# Binding a helical face of a DUF507 protein

A tyrosine stands out from one helix of the target, a DUF507 domain-containing protein from the Parcubacteria group. Two helices of a 90-residue minibinder meet around its ring. The structures are models, and each verdict comes from a computed assessment of the predicted interface, not from an experiment.

Target sequence: MNSERTSLFLMANLASEVSRVLDSRNAGDKKFEVESLERANRIIDDVGRLPDMQSRKREIETLSRAIREPDISAEYLRSYFDSFVNRLLA

Starting binder: MSEKERQLEEIFKLVRAAKKDVEKKGKEGAPVEDSVDMELLAFAFERRLALFMSEEEAGEFVDDVSEEVEGKTLKEALEIIEERLEELEN

The two are predicted to dock like this:
């Protein structure tokens, strides 16, 4: 199994959880936001263990910090994740 | 429309959104090195560039621009980024 395909699947799952984080923030639902963040962080940990992510640890740390930033623009995160979803569907 | 044109269009949209966001947050004069937003945007640019150039070329472009914006404010950095993307487009 191609390591790139595995990381693309994990990044797509992460994008889904991050969407839930952003939606929960917009709705003011802090309990659901925290739960979604916890799931997102576990996926980030899994991504960070992948062989093809070992040279991109700064990217993974930046992503982890960004999803926890309360005023991060949804557009930045959406655009970042769209690049992975496009490759998975290709 | 070519993949290069499609991705550069998305990157330019993101730069314009970032300029508005920085202005709205009053952070035009903030240093680029402290911004998780700018770190995320750099990785988003790199991933999108890699859809139409090699990963090595994408990384070199982002590395070169990152060196150029060292010590700059967010406003200055976004203007430099926009100029380099315009040069890449042509």
């Amino acid at each position: 199994m191609n390591s790139e395909r595995t990381s693309l699947f994990l990044m797509a799952n992460l994008a889904s959880e991050v969407s839930r984080v952003l939606d929960s923030r917009n709705a003011g639902d802090k309990k659901f936001e925290v739960e979604s963040l916890e799931r997102a962080n576990r996926i980030i940990d899994d991504v960070g263990r992948l062989p093809d992510m070992q040279s991109r640890k700064r990217e993974i740390e930046t992503l982890s910090r960004a999803i926890r930033e309360p005023d991060i623009s949804a557009e930045y995160l959406r655009s970042y994740f769209d690049s992975f979803v496009n490759r998975l569907l290709a | 429309m070519s993949e290069k044109e499609r991705q550069l269009e998305e990157i330019f949209k993101l730069v314009r959104a970032a300029k508005k966001d920085v202005e709205k947050k009053g952070k035009e004069g903030a240093p680029v090195e402290d911004s998780v937003d700018m770190e995320l945007l750099a990785f988003a640019f790199e991933r999108r560039l890699a859809l139409f150039m090699s990963e090595e070329e994408a990384g070199e472009f982002v590395d070169d621009v990152s060196e150029e914006v060292e010590g700059k404010t967010l406003k200055e950095a976004l203007e430099i980024i926009e100029e380099r993307l315009e040069e890449l487009e042509n």

That tyrosine is Y76. Residues cited with numbers from 56 upward are the target's; lower numbers, and all substitutions, are the binder's. Each candidate is built on and compared with the template, the best design so far.

## 1. A18F+L40F+F43L+L51M

A18 and L40 touch target Y76, with L40 also reaching L77 and Y80. F43 lies against R58, E59, T62 and Y80, and L51 against R87. Computed binding goes down sharply. F40 adds L63 and A66, but L43 gives up R58 and Y80, and D21 loses Y76. The added bulk may crowd the tyrosine.

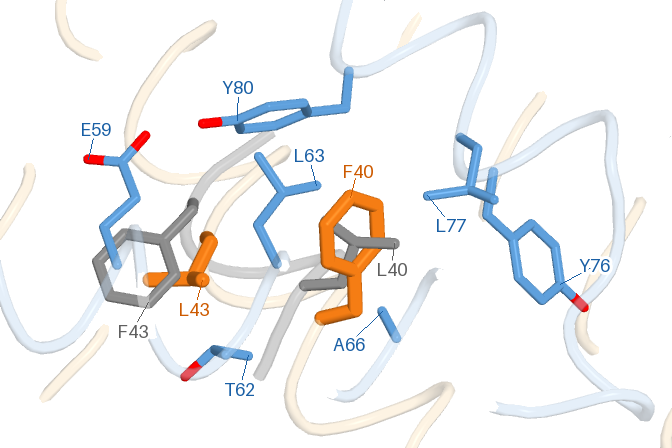
L40F and F43L near target T62, Y76 and Y80, with old side chains gray, new ones orange and target residues blue. In every panel, a dashed line is a polar contact in that particular model; the discussion ignores those that don't recur across predictions.

## 2. A44G+E46R+R48P+E55K

On helix 2, A44 touches target Y80, E46 pairs with R56, and R48 hydrogen-bonds to S79; E55 has no regular partner. The result is a large drop in computed binding. The R56 and S79 bonds disappear, and glycine and proline probably destabilize the helix.

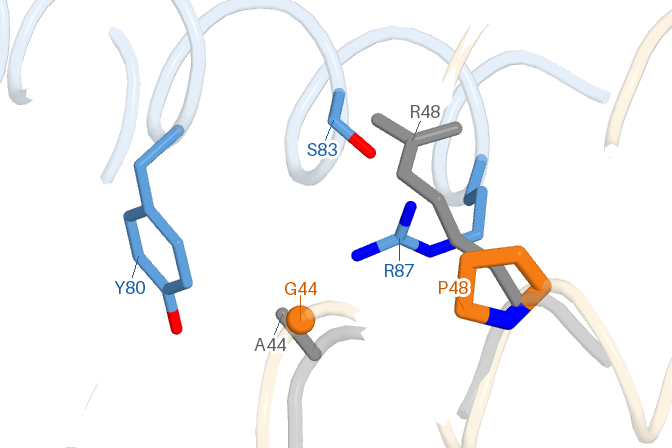
R48P and A44G near target Y80, S83 and R87, with the old binder superposed on the new pose.

## 3. F43Y+R47V

F43 rests partly on target Y80, while R47 pairs with E59 and touches F84, close to the like charges of R56 and R87. Computed binding goes down. Y43 loses Y80, and valine appears too short to replace arginine's contacts.

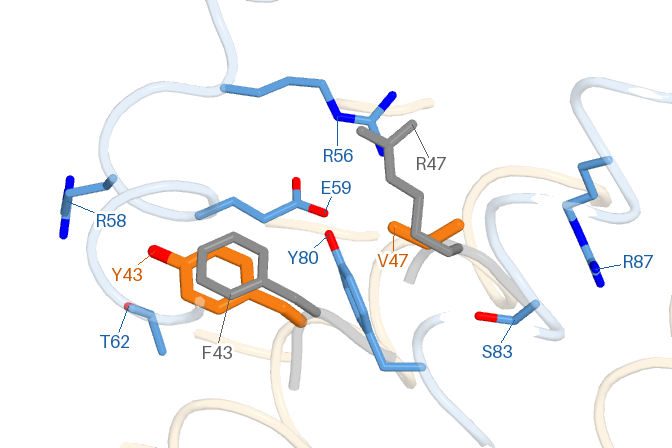
R47V and F43Y beside target R56, E59, Y80 and R87.

## 4. F43H+A44T

F43 spans target R58, E59, T62 and Y80, and A44 touches only Y80. Computed binding goes up, making this candidate the template. H43 keeps E59 and T62, while T44 adds S79, although E46 loses R56. Histidine may suit its polar surroundings and threonine may fill space better, but their effects cannot be separated.

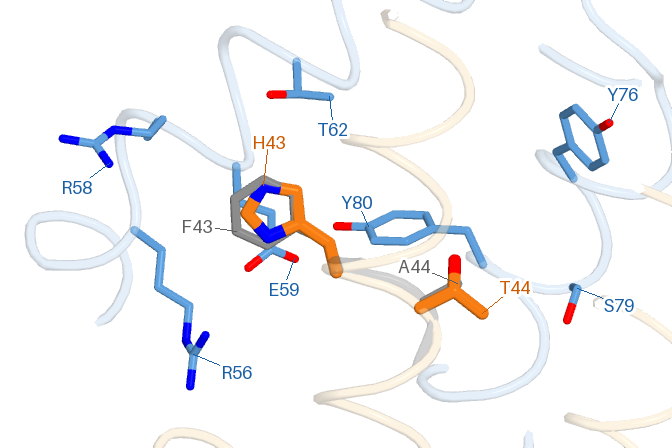
F43H and A44T beside target E59, T62, S79 and Y80.

## 5. A17V+K25R+L40S+R48L

A17 grazes target E75 and Y76, K25 bonds to the D71 backbone, L40 sits among Y76, L77 and Y80, and R48 bonds to S79. Computed binding goes down steeply, and the model cannot place the binder reliably. Losing leucine's hydrophobic packing and arginine's hydrogen bonds is a plausible cause.

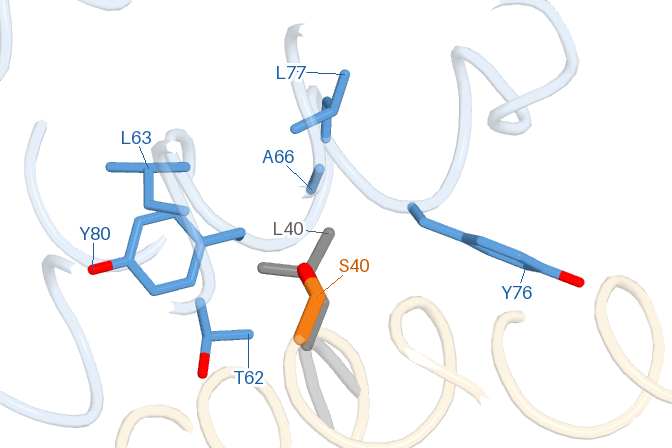
L40S near target Y76, L77 and Y80, with the variant superposed on the template's pose.

## 6. D37P+L40F+L41Y+R47Q

D37, L40 and L41 all touch target Y76, and R47 pairs with E59. This set sends computed binding far down. Q47 hydrogen-bonds to E59 and S83, but P37 leaves Y76, as does D21. Proline and the larger rings probably distort the fit around the tyrosine.

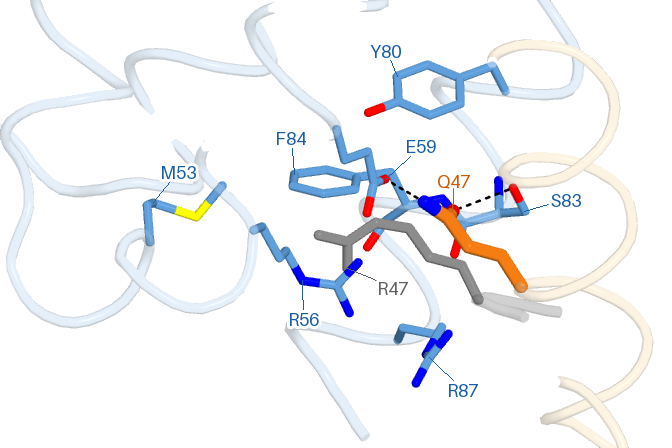
R47Q among target E59, Y80, S83, F84 and R87.

## 7. A18I+D21F+K25R+E39S

A18 touches target Y76, D21 hydrogen-bonds to it, K25 holds D71, and E39 bonds to T62 and R65. Computed binding goes down heavily, leaving no dependable pose. Phenylalanine cannot reproduce aspartate's hydrogen bond, nor serine a salt bridge, so lost polar anchors may be responsible.

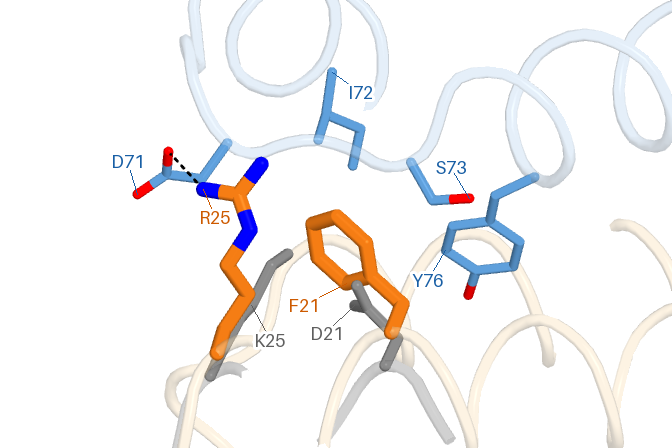
D21F and K25R near target D71, S73 and Y76.

## 8. D34L+L40F+R47K+R48G

Loop residue D34 has no regular partner; L40 touches target Y76, L77 and Y80, R47 pairs with E59, and R48 bonds to S79. A steep fall in computed binding follows, with the placement uncertain. L40F again accompanies a loss, though glycine at 48 could also weaken the helix.

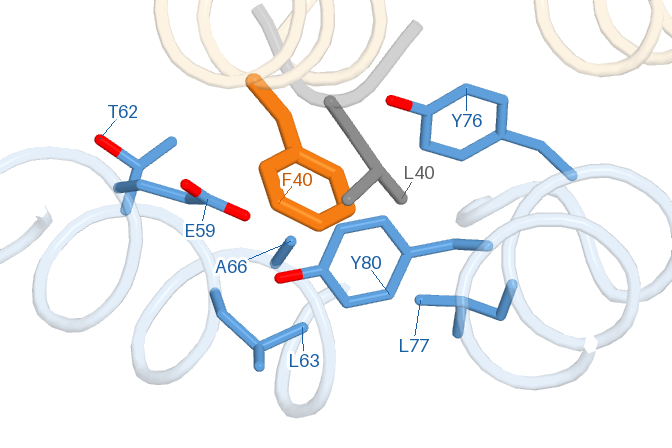
L40F near target L63, A66, Y76, L77 and Y80.

## 9. A18F+E39K+E46Q+R47V

A18 touches target Y76, E39 and R47 pair with R65 and E59 respectively, and E46 now has no partner. Computed binding goes down by a wide margin. K39 brings a positive charge near R65, probably turning attraction into repulsion. V47 loses E59, and D21 again stops resting on Y76.

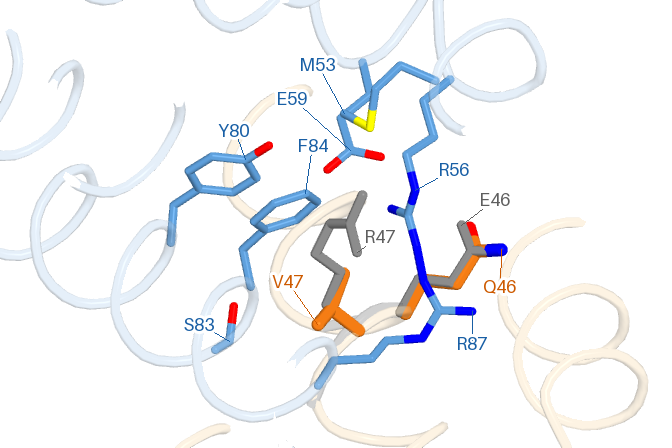
R47V and E46Q near target R56, E59, S83 and R87.

## 10. L14Y+D21G+K25G+D37V

L14, D21 and D37 border target Y76, with K25 on D71. Computed binding ends far below the template's. Y14 gains a hydrogen bond to Y76, but the glycines scarcely reach the target and L41 loses the tyrosine. Stripping the side chains from the end of helix 1 likely outweighs the new bond.

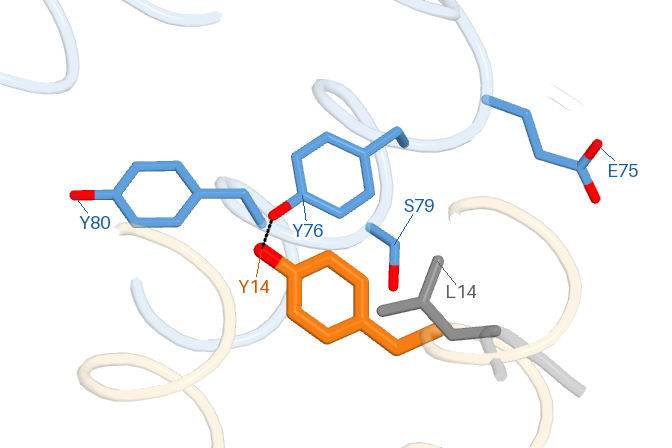
L14Y beside target E75, Y76, S79 and Y80.

## 11. A18F+T44V

A18 touches target Y76, and T44 rests on S79 and Y80. Computed binding goes down sharply. V44 keeps threonine's partners, whereas D21 loses Y76. D21 loses its packing there in each A18F candidate so far, suggesting that the ring pushes helix 1 away, although threonine's hydroxyl may matter too.

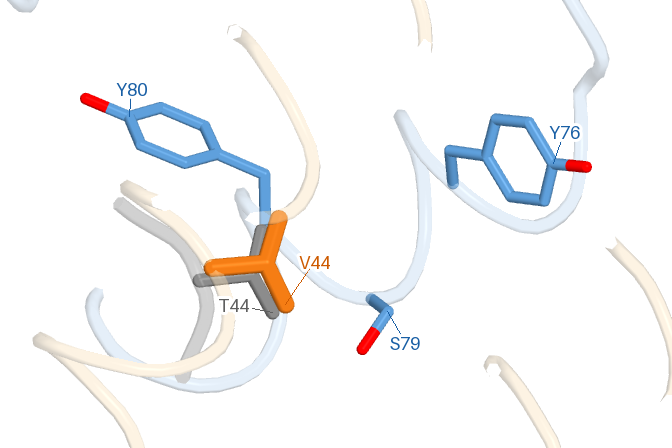
T44V beside target Y76, S79 and Y80.

## 12. E10K+A17F+A30M+R48K

E10 and A30 lack regular partners, A17 grazes target E75 and Y76, and R48 bonds to S79. Here computed binding goes up, and the template now carries these substitutions along with H43 and T44. K10 and K48 pair with D82, F17 lies against S73, E75 and Y76, and D21 and K25 gain hydrogen bonds to S73. M30 stays clear of the target. Charge matching and wider packing probably help, though no substitution is isolated.

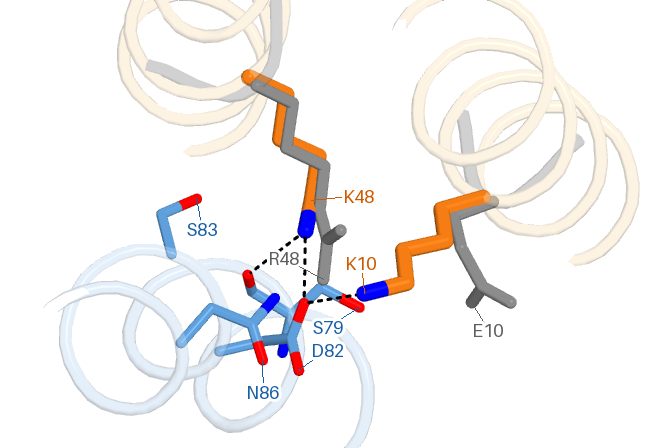
R48K and E10K near target S79, D82, S83 and N86.

## 13. F17K+D21E+R47V+K48R

F17 covers target S73, E75 and Y76, D21 bonds to S73 and Y76, R47 pairs with E59, and K48 with D82. The drop in computed binding is large. K17 pairs with E75 and R48 retains D82, but E21 loses its hydrogen bonds and V47 loses E59. Position 21 seems to need aspartate's length as well as its charge.

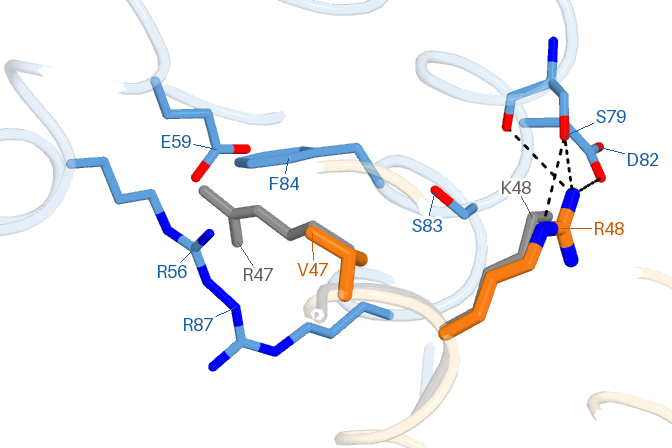
R47V and K48R near target E59, S79, D82 and R87.

## 14. E23K+K24E+G26I+H43M

Of these positions, only H43 regularly touches the target, at E59 and T62. Computed binding goes down. M43 keeps both and adds Y80, so the contacts do not explain the decline. Replacing the loop glycine might strain the binder.

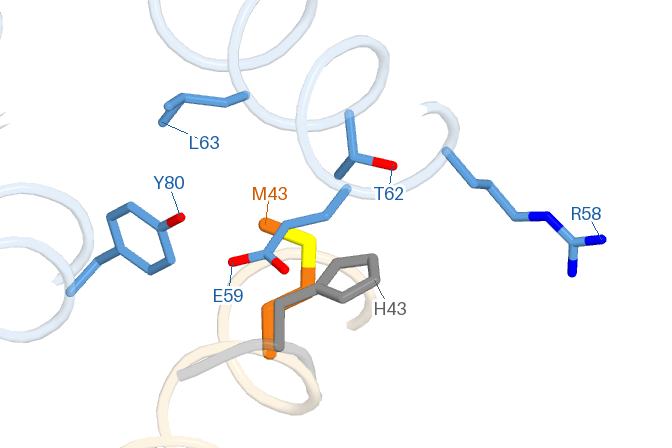
H43M beside target E59, T62 and Y80.

## 15. Q7D+K10F+A18P+H43N

Q7 brushes target N86, K10 pairs with D82, A18 touches Y76, and H43 meets E59 and T62. Computed binding goes a long way down. F10 forfeits the salt bridge, N43 trades T62 for Y80, and proline likely disrupts helix 1 beside Y76.

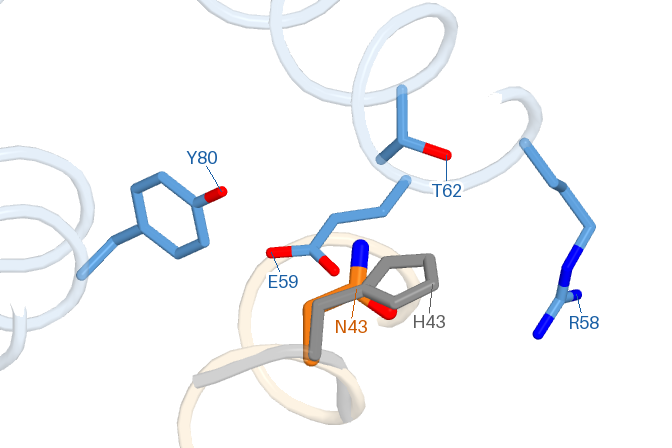
H43N beside target E59, T62 and Y80.

## 16. H43M+R47W

H43 touches target E59 and T62; R47 pairs with E59 and lies against R56 and F84. Computed binding goes down with this pair. W47 spreads onto Y80, S83 and R87, but its hydrogen bond to E59 replaces a salt bridge, and K48 loses S79. Broader packing may not repay those losses, though H43M, shared with candidate 14, could also be responsible.

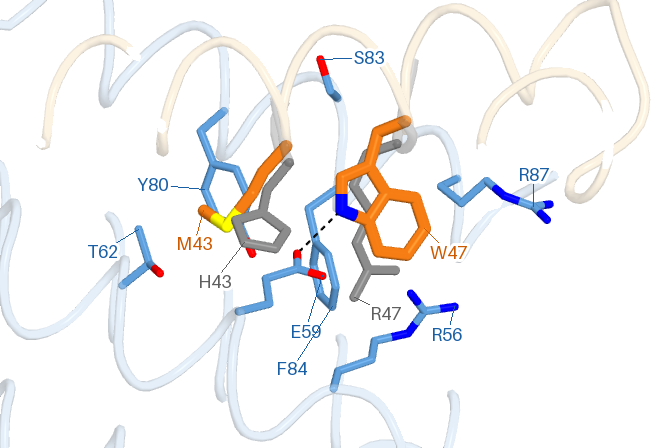
R47W and H43M near target R56, E59, Y80 and F84.

## 17. L14K+D21S

L14 rests on target Y76 and S79, and D21 bonds to S73 and Y76. Computed binding goes down steeply, and no trustworthy pose emerges. A charge replacing hydrophobic packing, together with a shorter hydrogen-bonding partner, probably loosens helix 1 from the tyrosine.

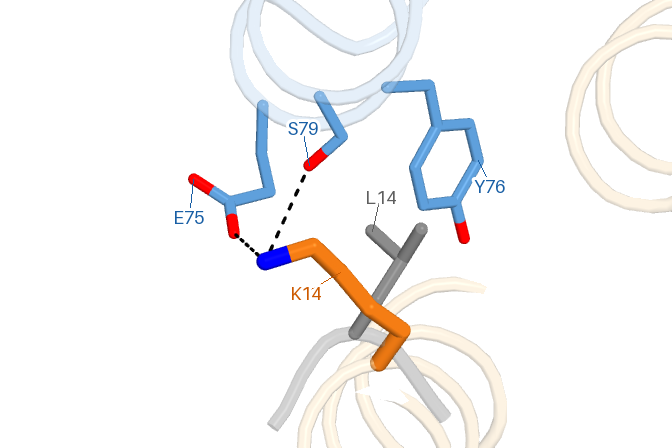
L14K near target E75, Y76 and S79.

## What the predictions favor

The best design is candidate 12, carrying E10K+A17F+A30M+F43H+A44T+R48K. Its modelled interface is confident, and its computed binding is far above the starting binder's.

Final binder: MSEKERQLEKIFKLVRFAKKDVEKKGKEGMPVEDSVDMELLAHTFERKLALFMSEEEAGEFVDDVSEEVEGKTLKEALEIIEERLEELEN

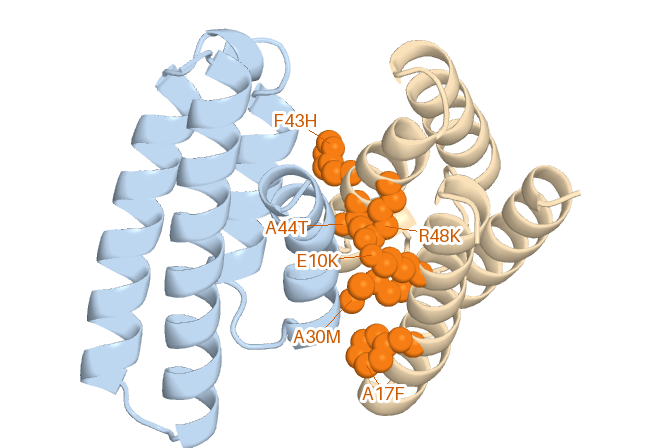
The final complex, with the target pale blue, the binder pale orange and side chains that differ from the start as orange spheres.

The predictions favor a close fit around target Y76: leucines at binder positions 14, 40 and 41, an aromatic ring at 17, a small residue at 18, and aspartate at 21 to hydrogen-bond with Y76 and S73. Along helix 2, histidine at 43 and threonine at 44 together suit the surface from E59 to Y80.

Around this core, the models favor complementary charges: lysines at 10 and 48 for target D82, glutamate at 39 for R65, and arginine at 47 for E59, with K25 holding D71 and S73.

They disfavor bulk at 18, phenylalanine at 40, replacement of D21, valine at 47, a positive charge facing R65, and proline or glycine within the contacting helices. Because substitutions always come in groups, these preferences remain inferences, best supported where a pattern recurs.